# Mutating a minibinder against an Oceanirhabdus ribose-5-phosphate isomerase

A phenylalanine on a target helix stands out at this site, with side chains from successive turns of a binder helix gathered around it. Another phenylalanine, a tyrosine and a leucine extend the hydrophobic surface among charged neighbours. The target is ribose-5-phosphate isomerase from Oceanirhabdus, possibly a single domain of it, and the binder is a 63-residue helical minibinder. All structures and outcomes here are computed predictions, untested by experiment.

Target sequence: MKLNYENVINTICHMKNIEREKLEEILKDRELKYLSLLILKKYNCLELEKIKGDFKINTKRTLKYNENKAEEKFLVNYNFREKYFHMDQEIIKKD

Starting binder: NEEEKMEEAERALIEEAEEVLKGNGDDDSLLTILINKVRSTTDKSEKAKYMRILAIYIAYLLQ

Co-folded model of the target and the binder:
């Protein structure tokens, strides 16, 4: 079954033990924002119109900038990679 | 020699990574980025670091 944006987001909220309404606040954490962007990209759910309200990212240029930063962090940071794998495993478990 | 062994390891790793990418039928962007980093990095120390990360990512995808 193909995952959609809300499926992925709801899993992330569950992992963080928060209500969906608090998502915008927790995405102020740059690490969580970057992890979430990479996961959404993996599942082909990273569409500007769907993410605007939650991520405060309003243009394609800003989205690409954040994608690039998240990818750079994955390349250089071991702990970030481990958190990425953990989040992905939770997504796979839910599907 | 050691350089030839590293070149063989790089080739084998990239071949495995490309097989995994094709097998998914999509473009996993992190896998693609890692393949490109291994190919394009000329500094031996940096290349070895990307090869290690690529191997770890492949192992993750295959488990």
């Amino acid at each position: 079954m193909k995952l959609n944006y809300e499926n992925v987001i709801n899993t992330i909220c569950h992992m963080k033990n928060i209500e969906r309404e608090k998502l915008e606040e927790i995405l102020k954490d740059r690490e969580l924002k970057y992890l979430s962007l990479l996961i959404l990209k993996k599942y082909n759910c990273l569409e500007l119109e769907k993410i605007k309200g939650d991520f405060k990212i309003n243009t394609k240029r800003t989205l690409k900038y954040n994608e690039n930063k998240a990818e750079e962090k994955f390349l250089v940071n071991y702990n970030f990679r481990e958190k990425y794998f953990h989040m992905d495993q939770e997504i796979i478990k839910k599907d | 020699n050691e350089e030839e062994k590293m070149e063989e390891a790089e080739r084998a790793l990239i071949e495995e990574a490309e097989e995994v990418l094709k097998g998914n039928g999509d473009d996993d962007s992190l896998l693609t980025i890692l393949i490109n980093k291994v190919r394009s990095t000329t500094d031996k120390s940096e290349k070895a670091k990307y090869m290690r990360i690529l191997a770890i990512y492949i192992a993750y995808l295959l488990q």

That first phenylalanine is target F85, met by I56, Y57 and Y60 from binder helix 3. Binder helix 2 places L30 against target F74 and Y84, and I33, L34 and K37 around target L75. Each round mutates the working design, the best binder so far, which begins as the starting sequence.

## Round 1: K37S/Y57G

K37S/Y57G ranks far worse. In the working design, binder K37 lies against target L75 and binder Y57 spans target F74 and F85, but the variant cannot be placed reliably. Both mutations remove nonpolar surface, and glycine may also loosen helix 3.

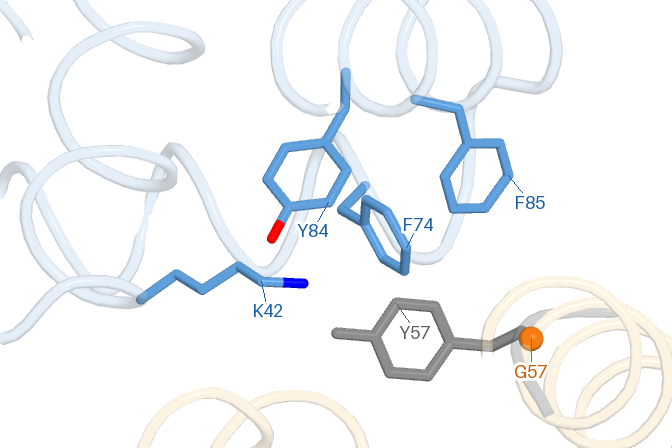
Y57G laid onto the earlier design's pose near target K42, F74, Y84 and F85, with the old side chain gray, the new residue orange and target residues blue. Dashes in these pictures mark polar contacts in a single prediction; only those that persist from model to model count as bonds in the text.

## Round 2: I56A/Y57M

I56A/Y57M is predicted to be neutral and is not kept. Binder position 56 loses its contact with target F85, while M57 keeps target F85 and gives up F74. A long, flexible hydrophobic side chain can apparently stand in for the tyrosine, at least alongside A56.

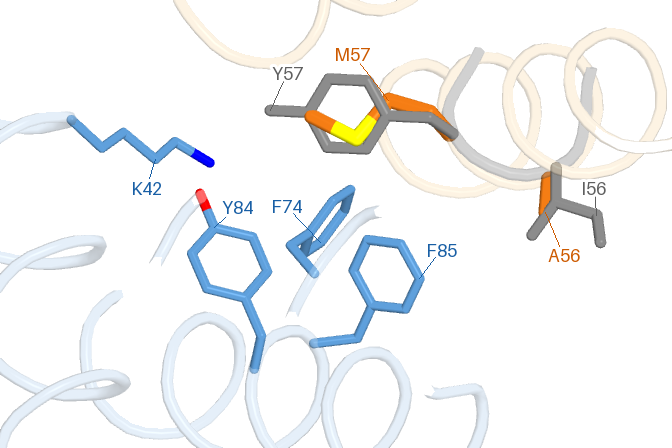
Y57M and I56A with target K42, F74, Y84 and F85.

## Round 3: L34I/Y57H

With L34I/Y57H, the modelled interaction gets much weaker. Binder L34 rests on target L75, whereas I34 only grazes target F74 and L75. Binder H57 still meets target F74 and F85. Its smaller, more polar ring may suit them poorly, though the looser fit at 34 could also be responsible.

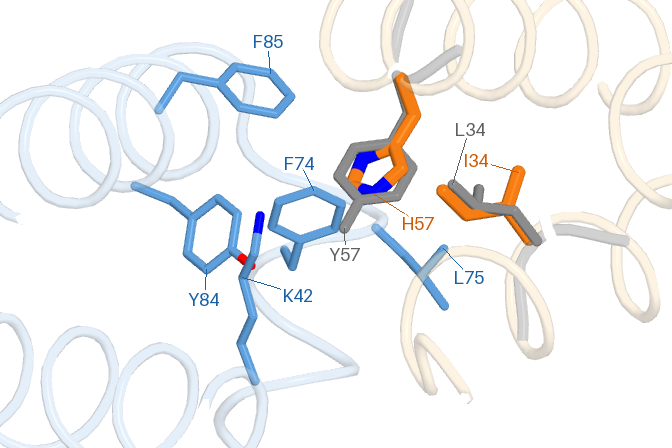
Y57H and L34I near target F74, L75, Y84 and F85.

## Round 4: L30I/Y50A

L30I/Y50A is predicted to be strongly deleterious. Binder residue 30 leaves target F74 and Y84 for K42, and A50 loses the tyrosine's faint contact with target L75. Binder I33 and L34 also leave L75, gaining target K41 and F74 respectively, and binder S29 hydrogen-bonds to the K41 backbone. Helix 2 seems to slip across the hydrophobic patch.

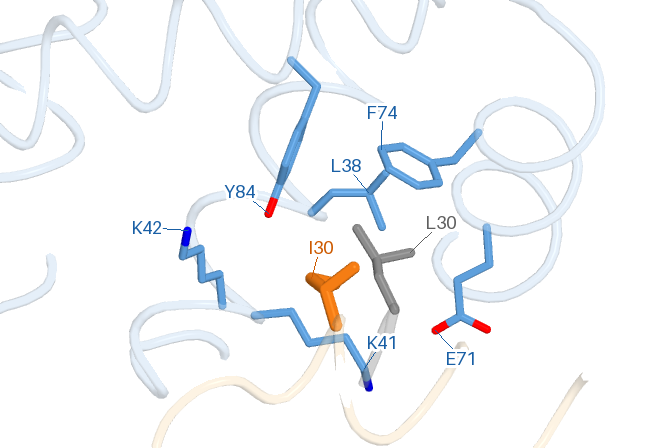
L30I among target K41, K42, F74 and Y84.

## Round 5: S29V/L30I

S29V/L30I underperforms badly in silico. Binder V29 keeps the contact with target K41, and I30 stays on target F74 and Y84, so the contacts do not explain the drop. Adjacent beta-branched residues, which fork close to the backbone, may strain helix 2.

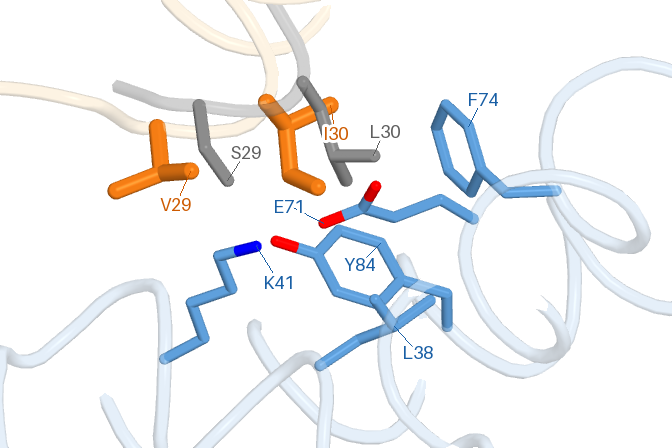
L30I and S29V beside target K41, F74 and Y84.

## Round 6: I53L/L61P

I53L/L61P is predicted to impair binding severely. Beforehand, binder I53 leans on target R81 and binder L61 brushes target K42; afterwards, no dependable arrangement emerges. Proline is a plausible cause because it interrupts helical hydrogen bonding, but its effect cannot be separated from that of I53L.

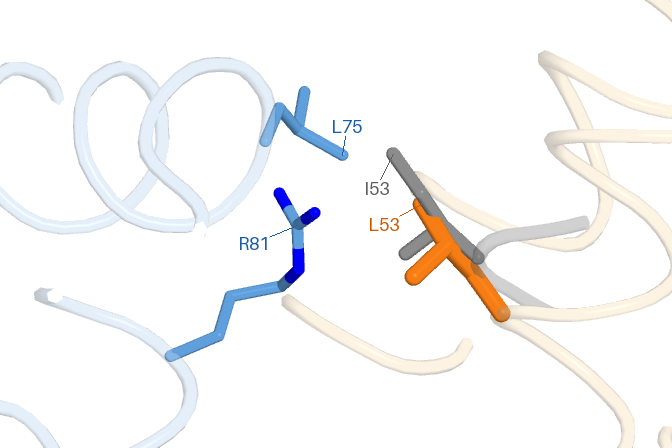
I53L with target L75 and R81.

## Round 7: Y57I/Q63R

Y57I/Q63R ranks far below the working design. The binder's position becomes uncertain, leaving no clear counterpart to Y57 on target F74 and F85, or to the terminal Q63 skimming target Q89. Isoleucine may lack the reach that tyrosine and methionine offer.

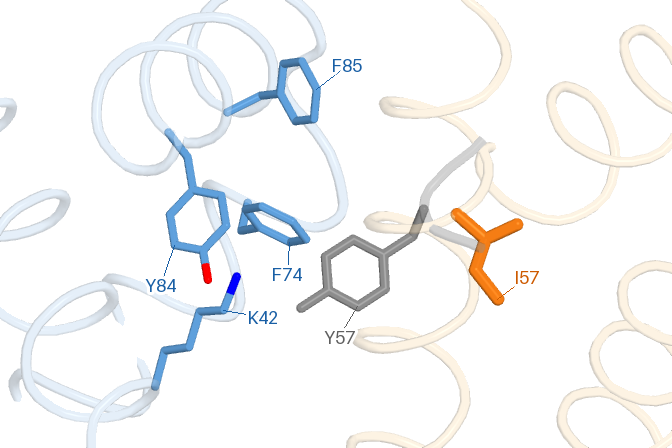
Y57I near target K42, F74, Y84 and F85.

## Round 8: I33M/L61W

The modelled interaction gets far weaker with I33M/L61W. Binder M33 retains target E71 and L75, and W61 makes fuller contact with target K42 than leucine does. However, binder L34 loses target L75, and binder I56 loses target F85. The new side chains may disturb how both helices sit.

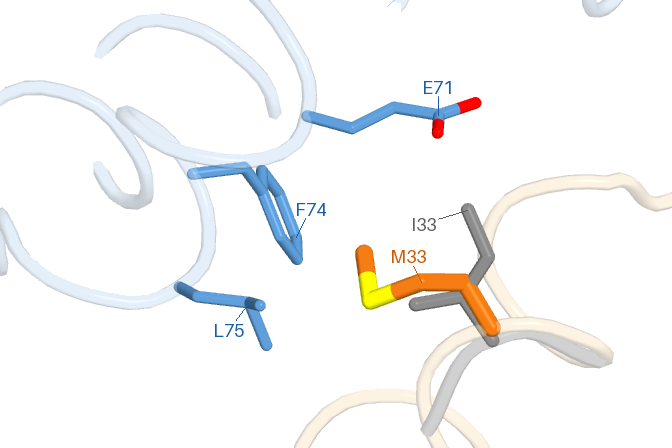
I33M beside target E71, F74 and L75.

## Round 9: I33E/Y57T

I33E/Y57T is predicted to be highly deleterious, and no trustworthy complex results. Binder I33 normally contacts target E71 and L75, so glutamate would probably face a like charge and a nonpolar surface. Threonine may also be too short to replace binder Y57 on target F74 and F85.

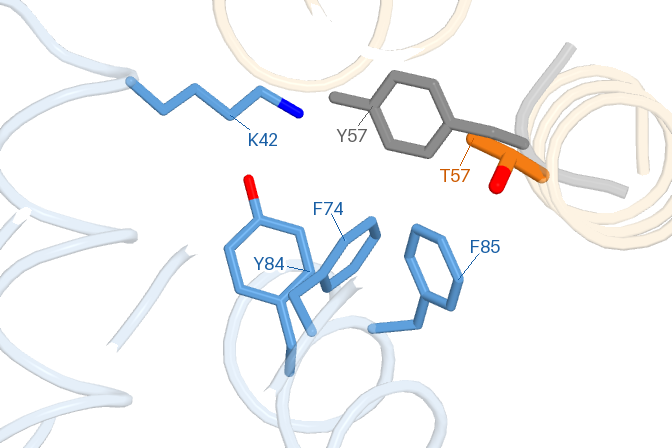
Y57T with target K42, F74, Y84 and F85.

## Round 10: K37E/I53F

K37E/I53F ranks much worse. Binder K37 and I53 originally meet target L75 and R81 respectively, while the variant's placement is unresolved. Glutamate offers the leucine less hydrocarbon than lysine does, and phenylalanine may crowd the arginine. Either could contribute.

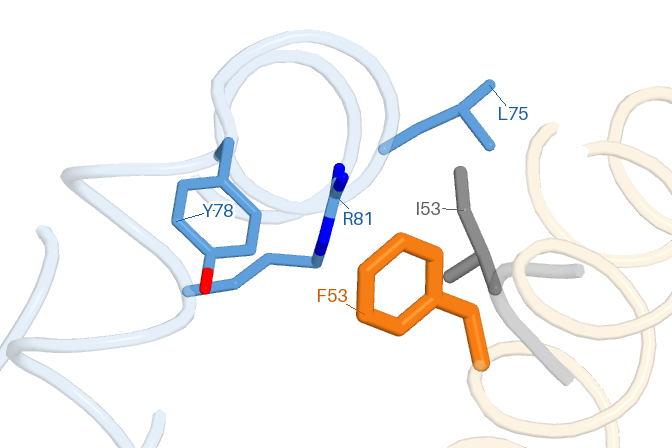
I53F near target L75, Y78 and R81.

## Round 11: T32A/L34A

T32A/L34A underperforms in silico. Binder position 32 has no consistent target contact in either form, and A34 scarcely reaches target L75. Binder L30 gains target L38 and E71, and binder Y60 adds a hydrogen bond to target Q89. These gains may be too little to offset the thinner cover on L75.

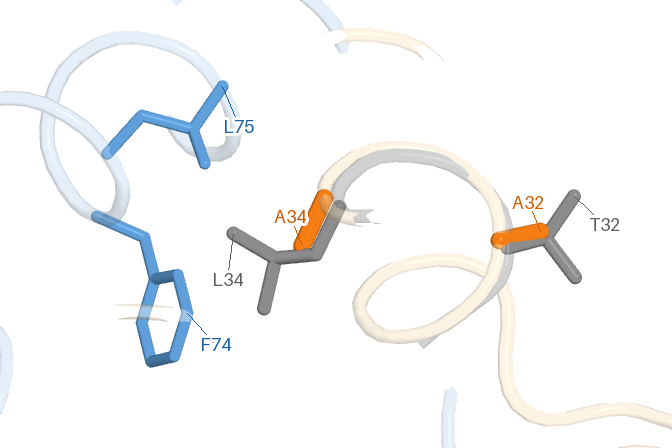
L34A and T32A with target F74 and L75.

## Round 12: D28E/L30W

D28E/L30W is predicted to impair binding greatly. In the working design, binder D28 lightly touches target K42 from a loop, and L30 sits on target F74 and Y84. The variant has no convincing docked position, perhaps because tryptophan is too bulky for the leucine's place.

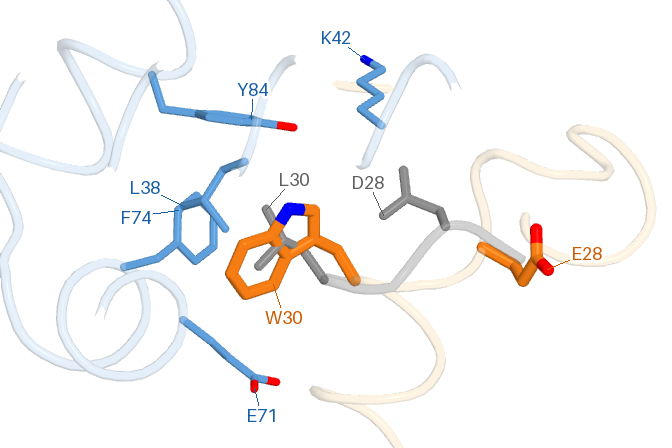
L30W and D28E among target K42, F74 and Y84.

## Round 13: D28L/L30I

D28L/L30I ranks far worse, so the starting sequence remains the working design. The complex is too uncertain to show what becomes of the contacts with target K42, F74 and Y84. L30I has now fared poorly with three different partners, which suggests that side-chain shape matters at 30, although no variant tests it alone.

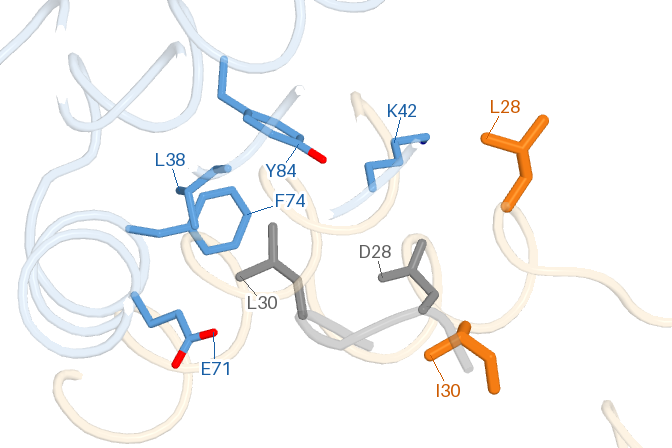
L30I and D28L laid onto the earlier design's pose, near target K42, F74 and Y84.

## Round 14: N24L/I56D

N24L/I56D ranks better and becomes the working design. Binder position 24, in helix 1, makes no lasting target contact before or after, and D56 gives up the isoleucine's packing against target F85. The contacts do not account for the gain. Leucine may stabilize helix 1, or aspartate may suit a partly exposed position.

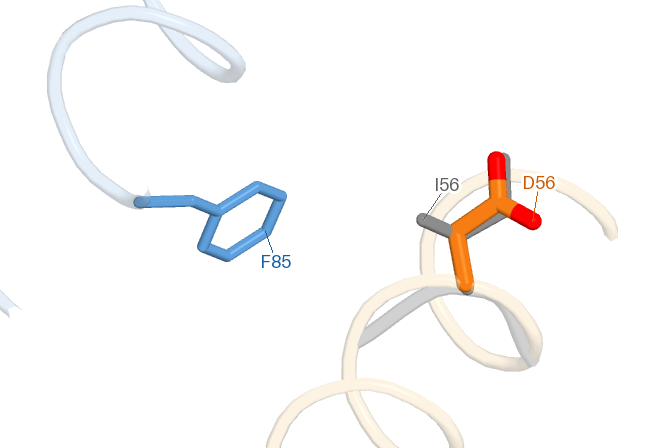
I56D beside target F85.

## Round 15: I33V/Y50F

Against the new working design, I33V/Y50F is predicted to be deleterious. Binder V33 keeps target L75 but loses E71. Binder Y50, now resting on target L75, holds that contact as phenylalanine, and binder S29 gains contact with target K41. Valine's shorter reach is a possible cause, as is the missing hydroxyl at 50.

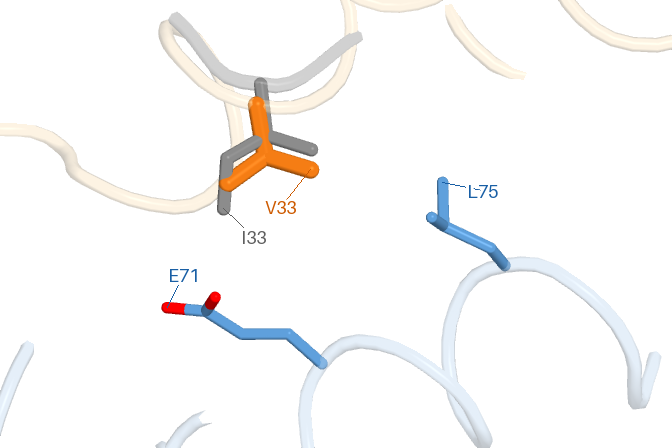
I33V with target E71 and L75.

## Round 16: I33L/Y60H

I33L/Y60H is predicted to improve binding and is carried forward with N24L/I56D. Binder L33 keeps target E71 and L75. Binder H60 drops target Q89 but preserves the packing on F85 and D88 and the hydrogen bond to D88. Target L75 also exchanges binder L34 for I53. Leucine may fit the helix better, and histidine may do the tyrosine's main job more compactly; neither can be credited alone.

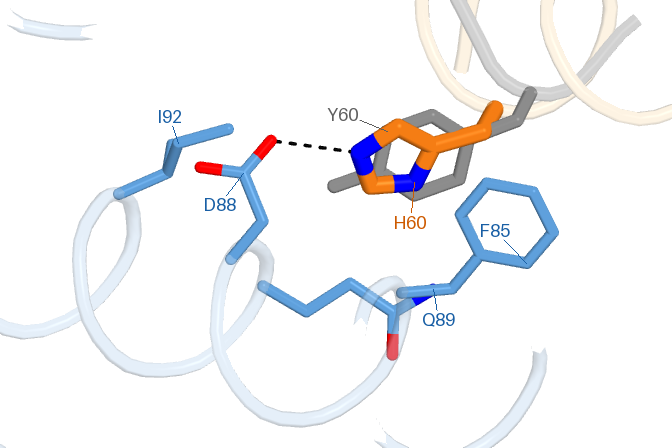
Y60H near target F85, D88, Q89 and I92.

## Round 17: L30A/K37R

L30A/K37R makes the modelled interaction much weaker. Binder A30 keeps target F74 but loses Y84, while binder R37 only brushes target L75 and I53 leaves it. Binder L34 gains target F74, and Y57 forms hydrogen bonds to target K42 and Y84. The new contacts seem a poor exchange for the lost hydrophobic packing.

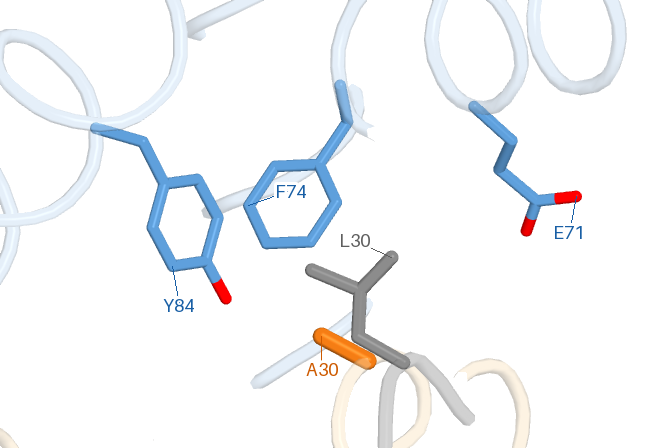
L30A beside target E71, F74 and Y84.

## Round 18: D28S/S29N

D28S/S29N ranks worse. In the working design, binder D28 now forms a salt bridge with target K42, which serine cannot make. Binder N29 still meets target K41, but binder D27 loses its hydrogen bond to target N44. The acidic loop probably helps secure this edge of the interface.

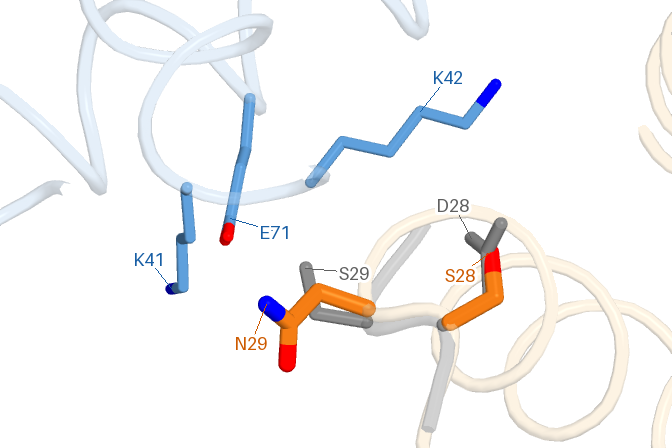
S29N and D28S with target K41, K42 and E71.

## Round 19: D56S/H60R

D56S/H60R underperforms the working design in silico. Binder position 56 only grazes target F85 either way. Binder R60 stays on F85 but trades the hydrogen bond to target D88 for a salt bridge with target E82, and binder I53 loses target L75. A ring directed at D88 may fit better than a long, charged chain.

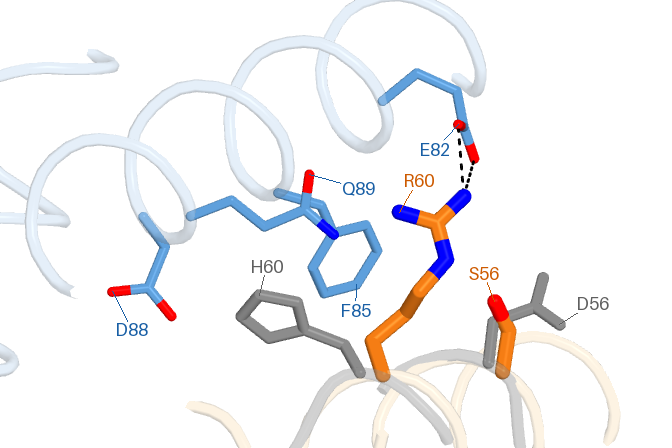
H60R and D56S near target E82, F85, D88 and Q89.

## The final design and what the target wants

The best design overall comes from round 16. It carries N24L/I33L/I56D/Y60H and ranks better than the start, with a confidently predicted interface.

Final binder: NEEEKMEEAERALIEEAEEVLKGLGDDDSLLTLLINKVRSTTDKSEKAKYMRILADYIAHLLQ

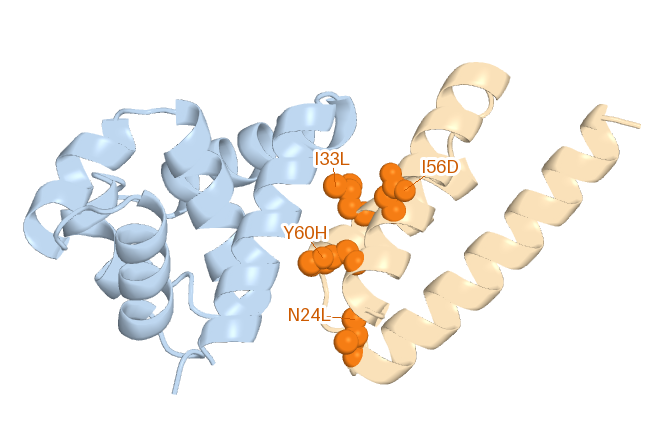
The whole final complex, with the target pale blue, the binder pale orange and the side chains of N24L/I33L/I56D/Y60H as orange spheres.

Because every round pairs mutations, preferences at single positions are inferences. The predictions favor close hydrophobic cover of target F74, L75, Y84 and F85. On binder helix 2, that means leucine at 30 against target F74 and Y84, leucine or isoleucine at 33 against target E71 and L75, and lysine at 37 alongside L75.

On binder helix 3, they favor Y50 and I53 around target L75, with I53 also reaching target R81. Position 57 suits tyrosine across target F74 and F85, with methionine apparently tolerated. Position 60 suits a ring such as histidine or tyrosine that can lie on target F85 and hydrogen-bond to D88, while position 56 need not be hydrophobic. At the rim, the predictions favor binder aspartates at 27 and 28, facing target N44 and K42.

They disfavor small, bulky or beta-branched replacements at binder position 30, short side chains or histidine at 57, acids at 33 or 37, and proline in helix 3. Added hydrogen bonds or salt bridges do not appear to compensate when packing around target L75 is lost.